Student: The target is a cupin type-2 domain-containing protein.

Target sequence: MEIRRLDRANLTPAYGILGERLQPWDALNAPFEGAWCVISGGGESTPHSHHEYEIFIAMAGRSTLVVDGTSHEFIAGDIVQLPPGCTHKVVNDHQEDFEYYGIWWDSDMSDAFLARHHKEKA

Starting minibinder: HSLTFEELKQMVEGIDLKNPRFQKFKQFAEQLMQDYEQFLEENGVEEDGEPSEENQLAKDFMMGLLQLLFQILLQFAEREEAEQ

Predicted starting complex, target first:
């Protein structure tokens, strides 16, 4: 197994916050995409929507998750599934960094993953 | 090379965290390991030959999520050591 530590030096700007994409990672063959996301104190992600299923895993700190205009407390240890097509953003009104991991997938990703595994077994 | 489930299980169980918020993540990872073991046993995945496509997707999703949670837990452990 390759261990890939979350390192702030690898973070790049995306969606108004800092992120590191999960893929590509040769040691991890999984049917989902993902990113480690860090929101500095007073920051927030750019609102966006997409058709993929998405799960957020809160890793550190506290935040407000806004989904279709409705606010939800989102703190370390929380796991949420975002409805496909919702408009969402994560708001950090606290001083300390908020960290979460997002994973997302759709039926096309699942089909491509199965097709790739089928060829490797053949 | 990838960790086997047994190697991953031993590494997660060996992580010692003091912060209760990080312990909540470890407890989540441990629950997922139990669910994965139950899934494998109930469906005969990997040890009994070639699983169905649905079972292969579920196995790889759970195993991928466990590997990700381990990386997160390892970072929490390293942060606690650096802050002592």
């Amino acid at each position: 197994m390759e261990i890939r530590r979350l390192d702030r030096a690898n973070l790049t700007p995306a969606y108004g916050i800092l992120g590191e994409r999960l893929q590509p990672w040769d040691a991890l063959n999984a049917p989902f995409e993902g990113a480690w996301c860090v929101i500095s104190g007073g920051g927030e992600s750019t609102p966006h929507s997409h058709h993929e299923y998405e799960i957020f895993i809160a890793m550190a700190g506290r935040s407000t998750l806004v989904v279709d205009g409705t606010s939800h407390e989102f703190i370390a240890g929380d796991i949420v599934q975002l409805p496909p097509g919702c408009t969402h953003k994560v708001v950090n009104d606290h001083q300390e960094d908020f960290e979460y991991y997002g994973i997302w997938w759709d039926s096309d990703m699942s089909d491509a993953f199965l097709a790739r595994h089928h060829k490797e077994k053949a | 090379h990838s960790l086997t489930f047994e190697e991953l299980k031993q590494m997660v169980e060996g992580i010692d965290l003091k912060n209760p918020r990080f312990q909540k993540f470890k407890q989540f990872a441990e629950q997922l390991m139990q669910d994965y073991e139950q899934f494998l046993e109930e469906n005969g995945v990997e040890e009994d030959g070639e699983p169905s496509e649905e079972n292969q997707l579920a196995k790889d999703f759970m195993m991928g999520l466990l590997q990700l949670l381990f990386q997160i837990l390892l970072q929490f452990a390293e942060r606690e050591e650096a802050e002592q």

All structures and outcomes here come from comparing computed predictions, with nothing measured.

What does R21M/E53K do in the first round?

Tutor: The score is essentially unchanged, so the starting design remains the parent. Binder position 21, in helix 2, still rests on target A76, and position 53, in helix 3, on target L114. Both contacts may depend more on the side chain's carbon stem than on its charge.

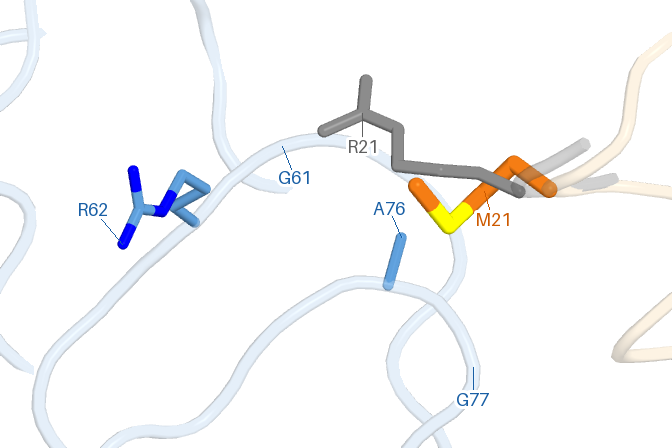
R21M near target R62, A76 and G77, with the old side chain gray, the new one orange and target residues blue. Throughout, dashed lines are the polar contacts of just the one model drawn; the discussion ignores those that don't recur across predictions.

Student: What about G64L/F70Y, both in helix 3?

Tutor: That is a predicted loss. In the parent, G64 lies close to target L28, A30 and F32, and F70 leans on target I3. Leucine may crowd the space glycine leaves, or tyrosine's hydroxyl may suit a nonpolar contact poorly. The variant has no reliable placement, and either substitution could be responsible.

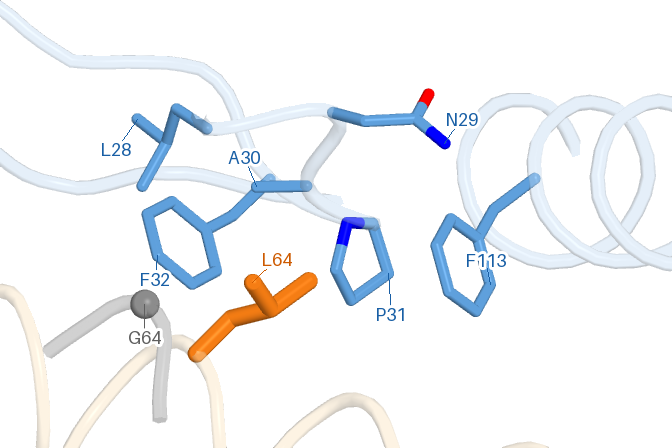
G64L with target L28, A30 and F32.

Student: And L68P?

Tutor: It is computed to be strongly unfavorable. L68, in helix 3, sits against target Y101, and with proline the binding mode becomes uncertain. Proline lacks leucine's reach and the backbone NH for a helical hydrogen bond, so it probably disturbs both packing and helix.

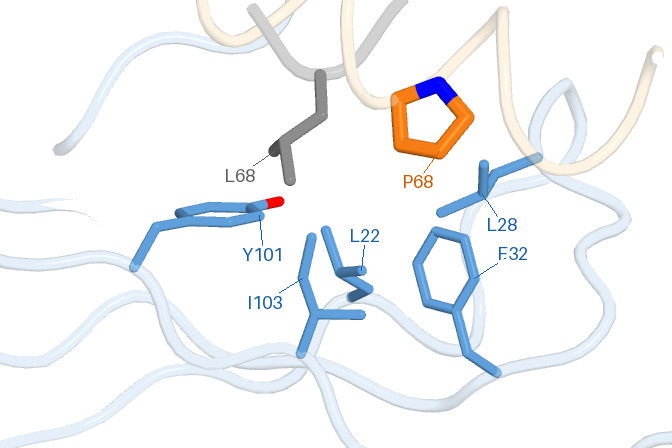
L68P with target L22, F32, Y101 and I103.

Student: How does L65T/E78I fare?

Tutor: By the score it is inferior, and its position on the target is unresolved. The parent's L65 grazes target F32, I57 and I103, while its E78 forms a salt bridge with target R5. Threonine brings a hydroxyl to a greasy patch and isoleucine cannot pair with arginine, but their effects can't be separated.

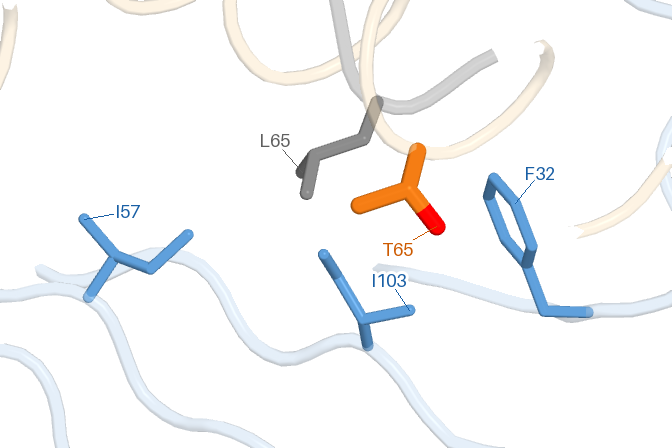
L65T with target F32, I57 and I103.

Student: What happens with E78Q?

Tutor: The prediction hardly moves, and the parent stays. Glutamine replaces the salt bridge to target R5 with a hydrogen bond. Elsewhere, binder R21 gains contacts with target I75, the A76 backbone and D78. A neutral polar partner for R5 seems adequate.

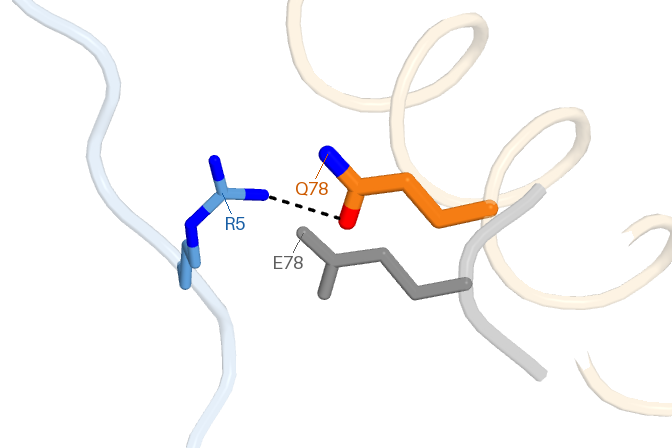
E78Q with target R5.

Student: And F61V/E78S?

Tutor: The pair brings a large predicted loss, with no dependable pose. F61, in helix 3, normally nestles among target P31, F32, I103 and W105. Valine is probably too small to fill that hollow, though serine may also fall short of target R5.

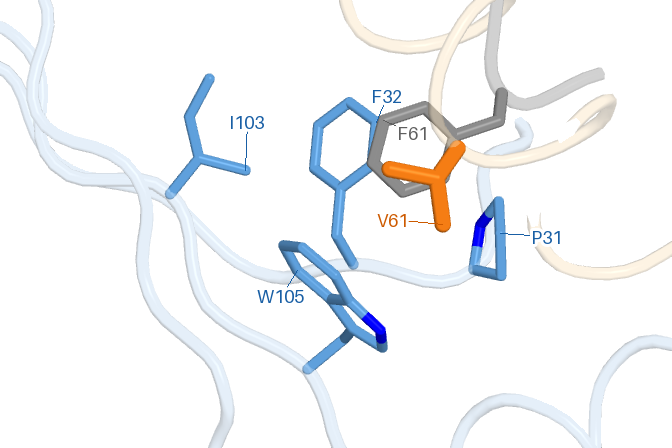
F61V with target P31, F32, I103 and W105.

Student: What comes of L68M/E78Q?

Tutor: It is computed to be unfavorable. The pose is too uncertain to say what becomes of the contacts with target Y101 and R5. Since E78Q alone is neutral, suspicion falls on the methionine.

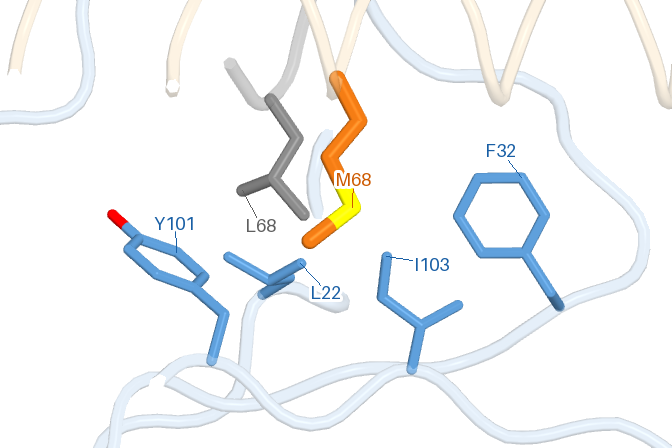
L68M with target F32, Y101 and I103.

Student: Then L68M by itself?

Tutor: It too is inferior by the score, again without a trustworthy placement, so this substitution is enough for a loss. Methionine is hydrophobic but unbranched and more flexible, which suggests that leucine's shape matters against target Y101.

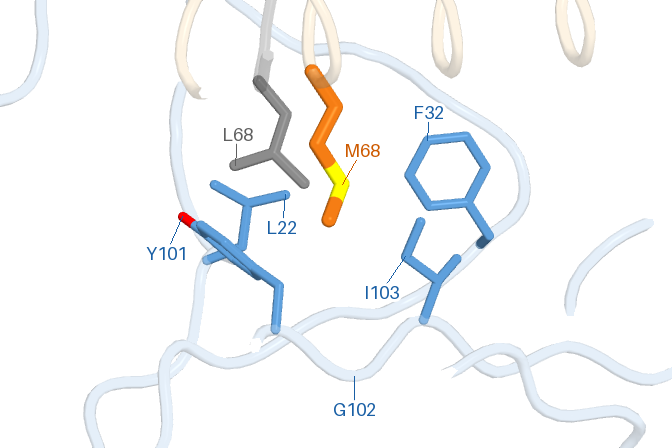
L68M with target L22, F32, Y101 and I103.

Student: What does F61L give?

Tutor: A predicted loss, and no well-defined complex. Leucine keeps the hydrophobic character but gives up the broad ring that meets target P31, F32, I103 and W105. As with valine, a smaller aliphatic group appears to be a poor stand-in.

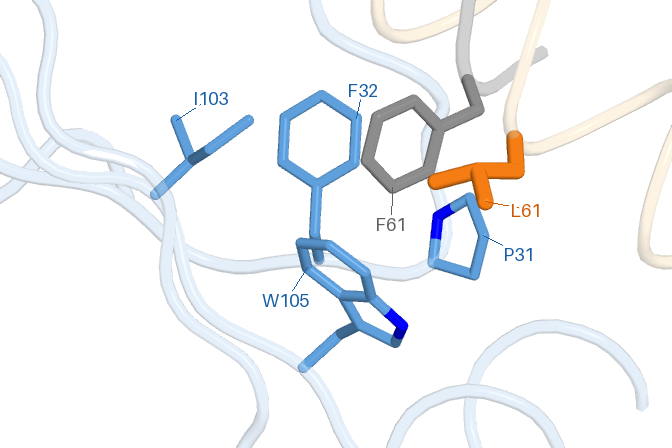
F61L with target P31, F32, I103 and W105.

Student: How about M11K, in helix 1?

Tutor: This is a predicted gain, and it becomes the parent. Methionine only brushes target I3, whereas lysine lies against target M1. The binder also shifts: its F25 reaches target I79, its L57 reaches M109, and its D60 moves from F113 to P31, while its E53 leaves L114. Lysine may suit this edge by offering a carbon stem with a water-friendly tip, but the gain could equally come from the shift.

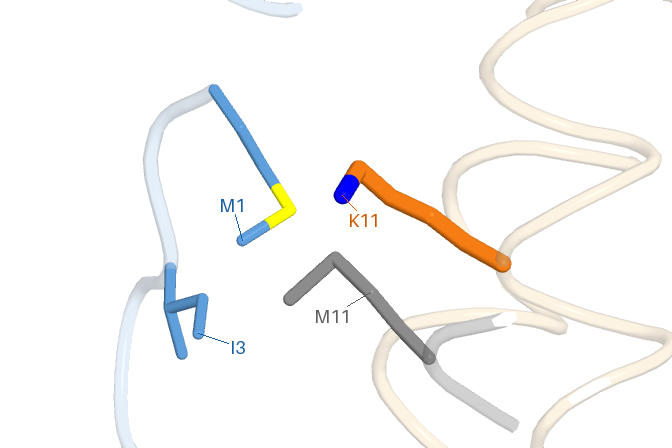
M11K with target M1 and I3.

Student: What does L3A/D60A do to that parent?

Tutor: It is computed to be favorable and is carried forward. In helix 1, A3 gives up leucine's contact with target M1, which binder L8 now touches. In helix 3, A60 meets target P31 and F113, where aspartate met only P31. Binder E53 regains target L114 and binder Q56 reaches H117, though contacts with target M109 go. Removing a charge beside nonpolar rings plausibly helps, but neither substitution is tested alone.

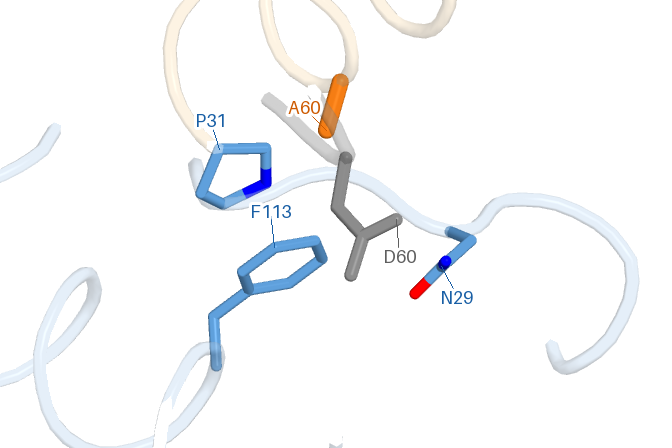
D60A with target N29, P31 and F113.

Student: And L68Y?

Tutor: It is far inferior by the score. Tyrosine touches target L22, F32 and I103 as well as Y101, yet binder E53, Q56 and A60 lose their contacts with target L114, H117 and F113. The bulky ring may lever helix 3 away from that target helix, so more local contact need not mean a better fit.

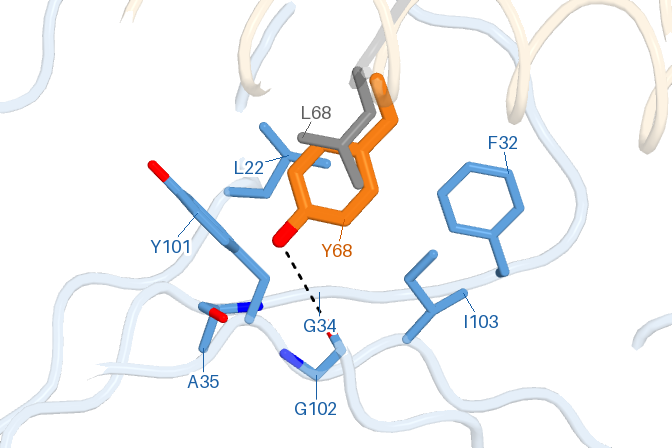
L68Y with target L22, F32, Y101 and I103.

Student: What about L68A?

Tutor: The predicted loss is large. Alanine scarcely reaches target Y101 and I103, and packing is also lost between binder Q56 and target H117, and between binder E78 and target R5. It probably leaves a cavity where leucine fits.

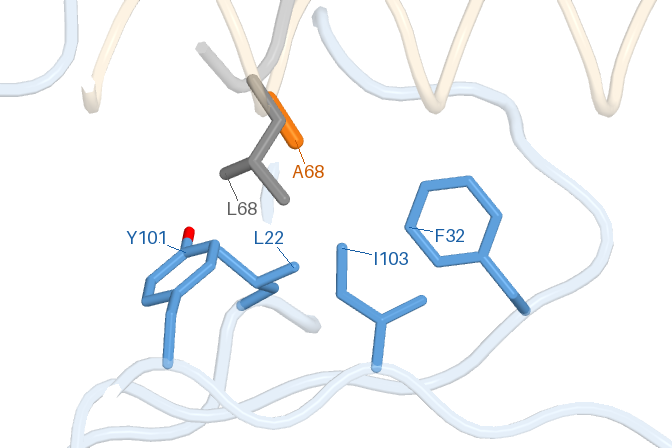
L68A with target F32, Y101 and I103.

Student: How does L74E turn out?

Tutor: It is computed to be unfavorable. This helix 3 position trades packing on target I3 for a salt bridge with target R5. An exposed ion pair apparently fails to repay the lost hydrophobic contact, perhaps because binder E78 already serves that arginine.

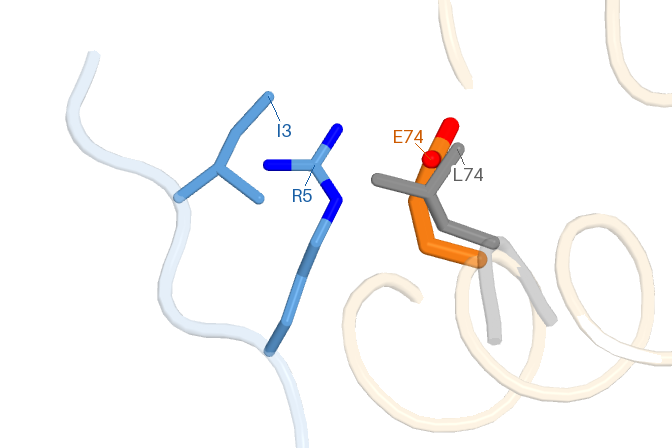
L74E with target I3 and R5.

Student: And L65I?

Tutor: The score puts it below the parent. Isoleucine sits more firmly on target F32 and I103, and the binder picks up target M109 and R116, but loses contacts with S110, L114 and H117. Like threonine, isoleucine branches next to the backbone, which may sit poorly in this helix.

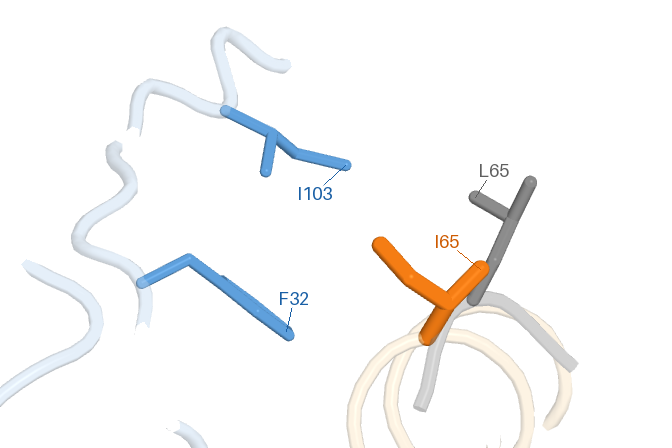
L65I with target F32 and I103.

Student: What is the effect of I72A?

Tutor: A predicted gain, making this the parent. Alanine, in helix 3, keeps the contact with target M59 and drops the one with Y101. Binder L68 now reaches target L22, binder F22 meets G77, and binder R21 forms a salt bridge with D78. Binder Q67, F70 and Q75 lose packing on target L28, I3 and L6, respectively. The smaller side chain may let the helices settle more comfortably.

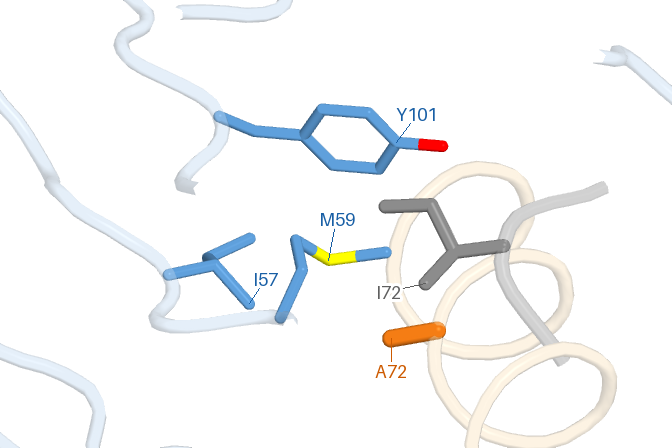
I72A with target I57, M59 and Y101.

Student: And F22Y/L68A?

Tutor: That is computed to be highly unfavorable. Y22, in helix 2, keeps phenylalanine's contacts with target A76 and G77. A68, however, only skims target Y101 and I103, where leucine engages L22, L28, F32 and Y101. Given the earlier L68A result, it is the likely cause, while F22Y's own effect is unknown.

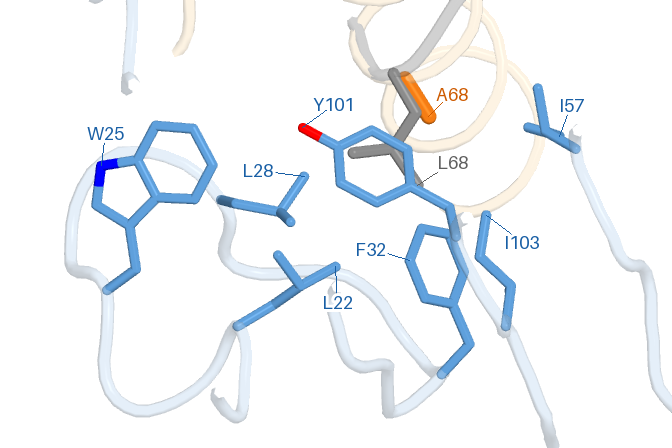
L68A with target L22, L28, F32 and Y101.

Student: Which design is best overall?

Tutor: The one carrying L3A/M11K/D60A/I72A. It is far superior to the start by the score, and its interface is predicted with confidence.

Final sequence: HSATFEELKQKVEGIDLKNPRFQKFKQFAEQLMQDYEQFLEENGVEEDGEPSEENQLAKAFMMGLLQLLFQALLQFAEREEAEQ

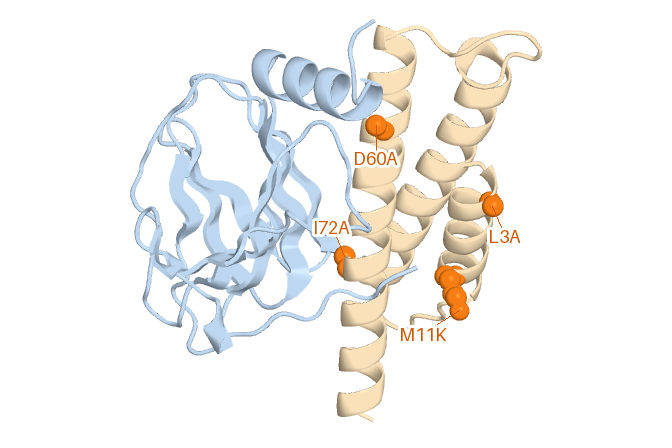
The final complex, with the target pale blue, the binder pale orange and the side chains that differ from the start as orange spheres.

Student: So what does this target want from a binder?

Tutor: The predictions favor a closely fitted hydrophobic face on helix 3. That means an aromatic ring at binder position 61 against target P31, F32 and W105, and leucine at 68 against target L22, L28, F32 and Y101. Leucine is also preferred at 65, and at 74 beside target I3. Alanine suits position 72 by target M59, and probably 60 by target P31 and F113.

At the edges, they favor lysine at binder position 11 near target M1, and glutamate or glutamine at 78 for target R5. Other modelled contacts are less tested: binder L57 lies on the target helix bearing F113 and L114, binder Q71 hydrogen-bonds to the target's N-terminal backbone, and binder F22, F25 and F28 cover the region around target G77 and I79.

The predictions argue against shrinking F61, replacing L68 with anything tried here, branching next to the backbone at 65, or trading the hydrophobic contact at 74 for a charge.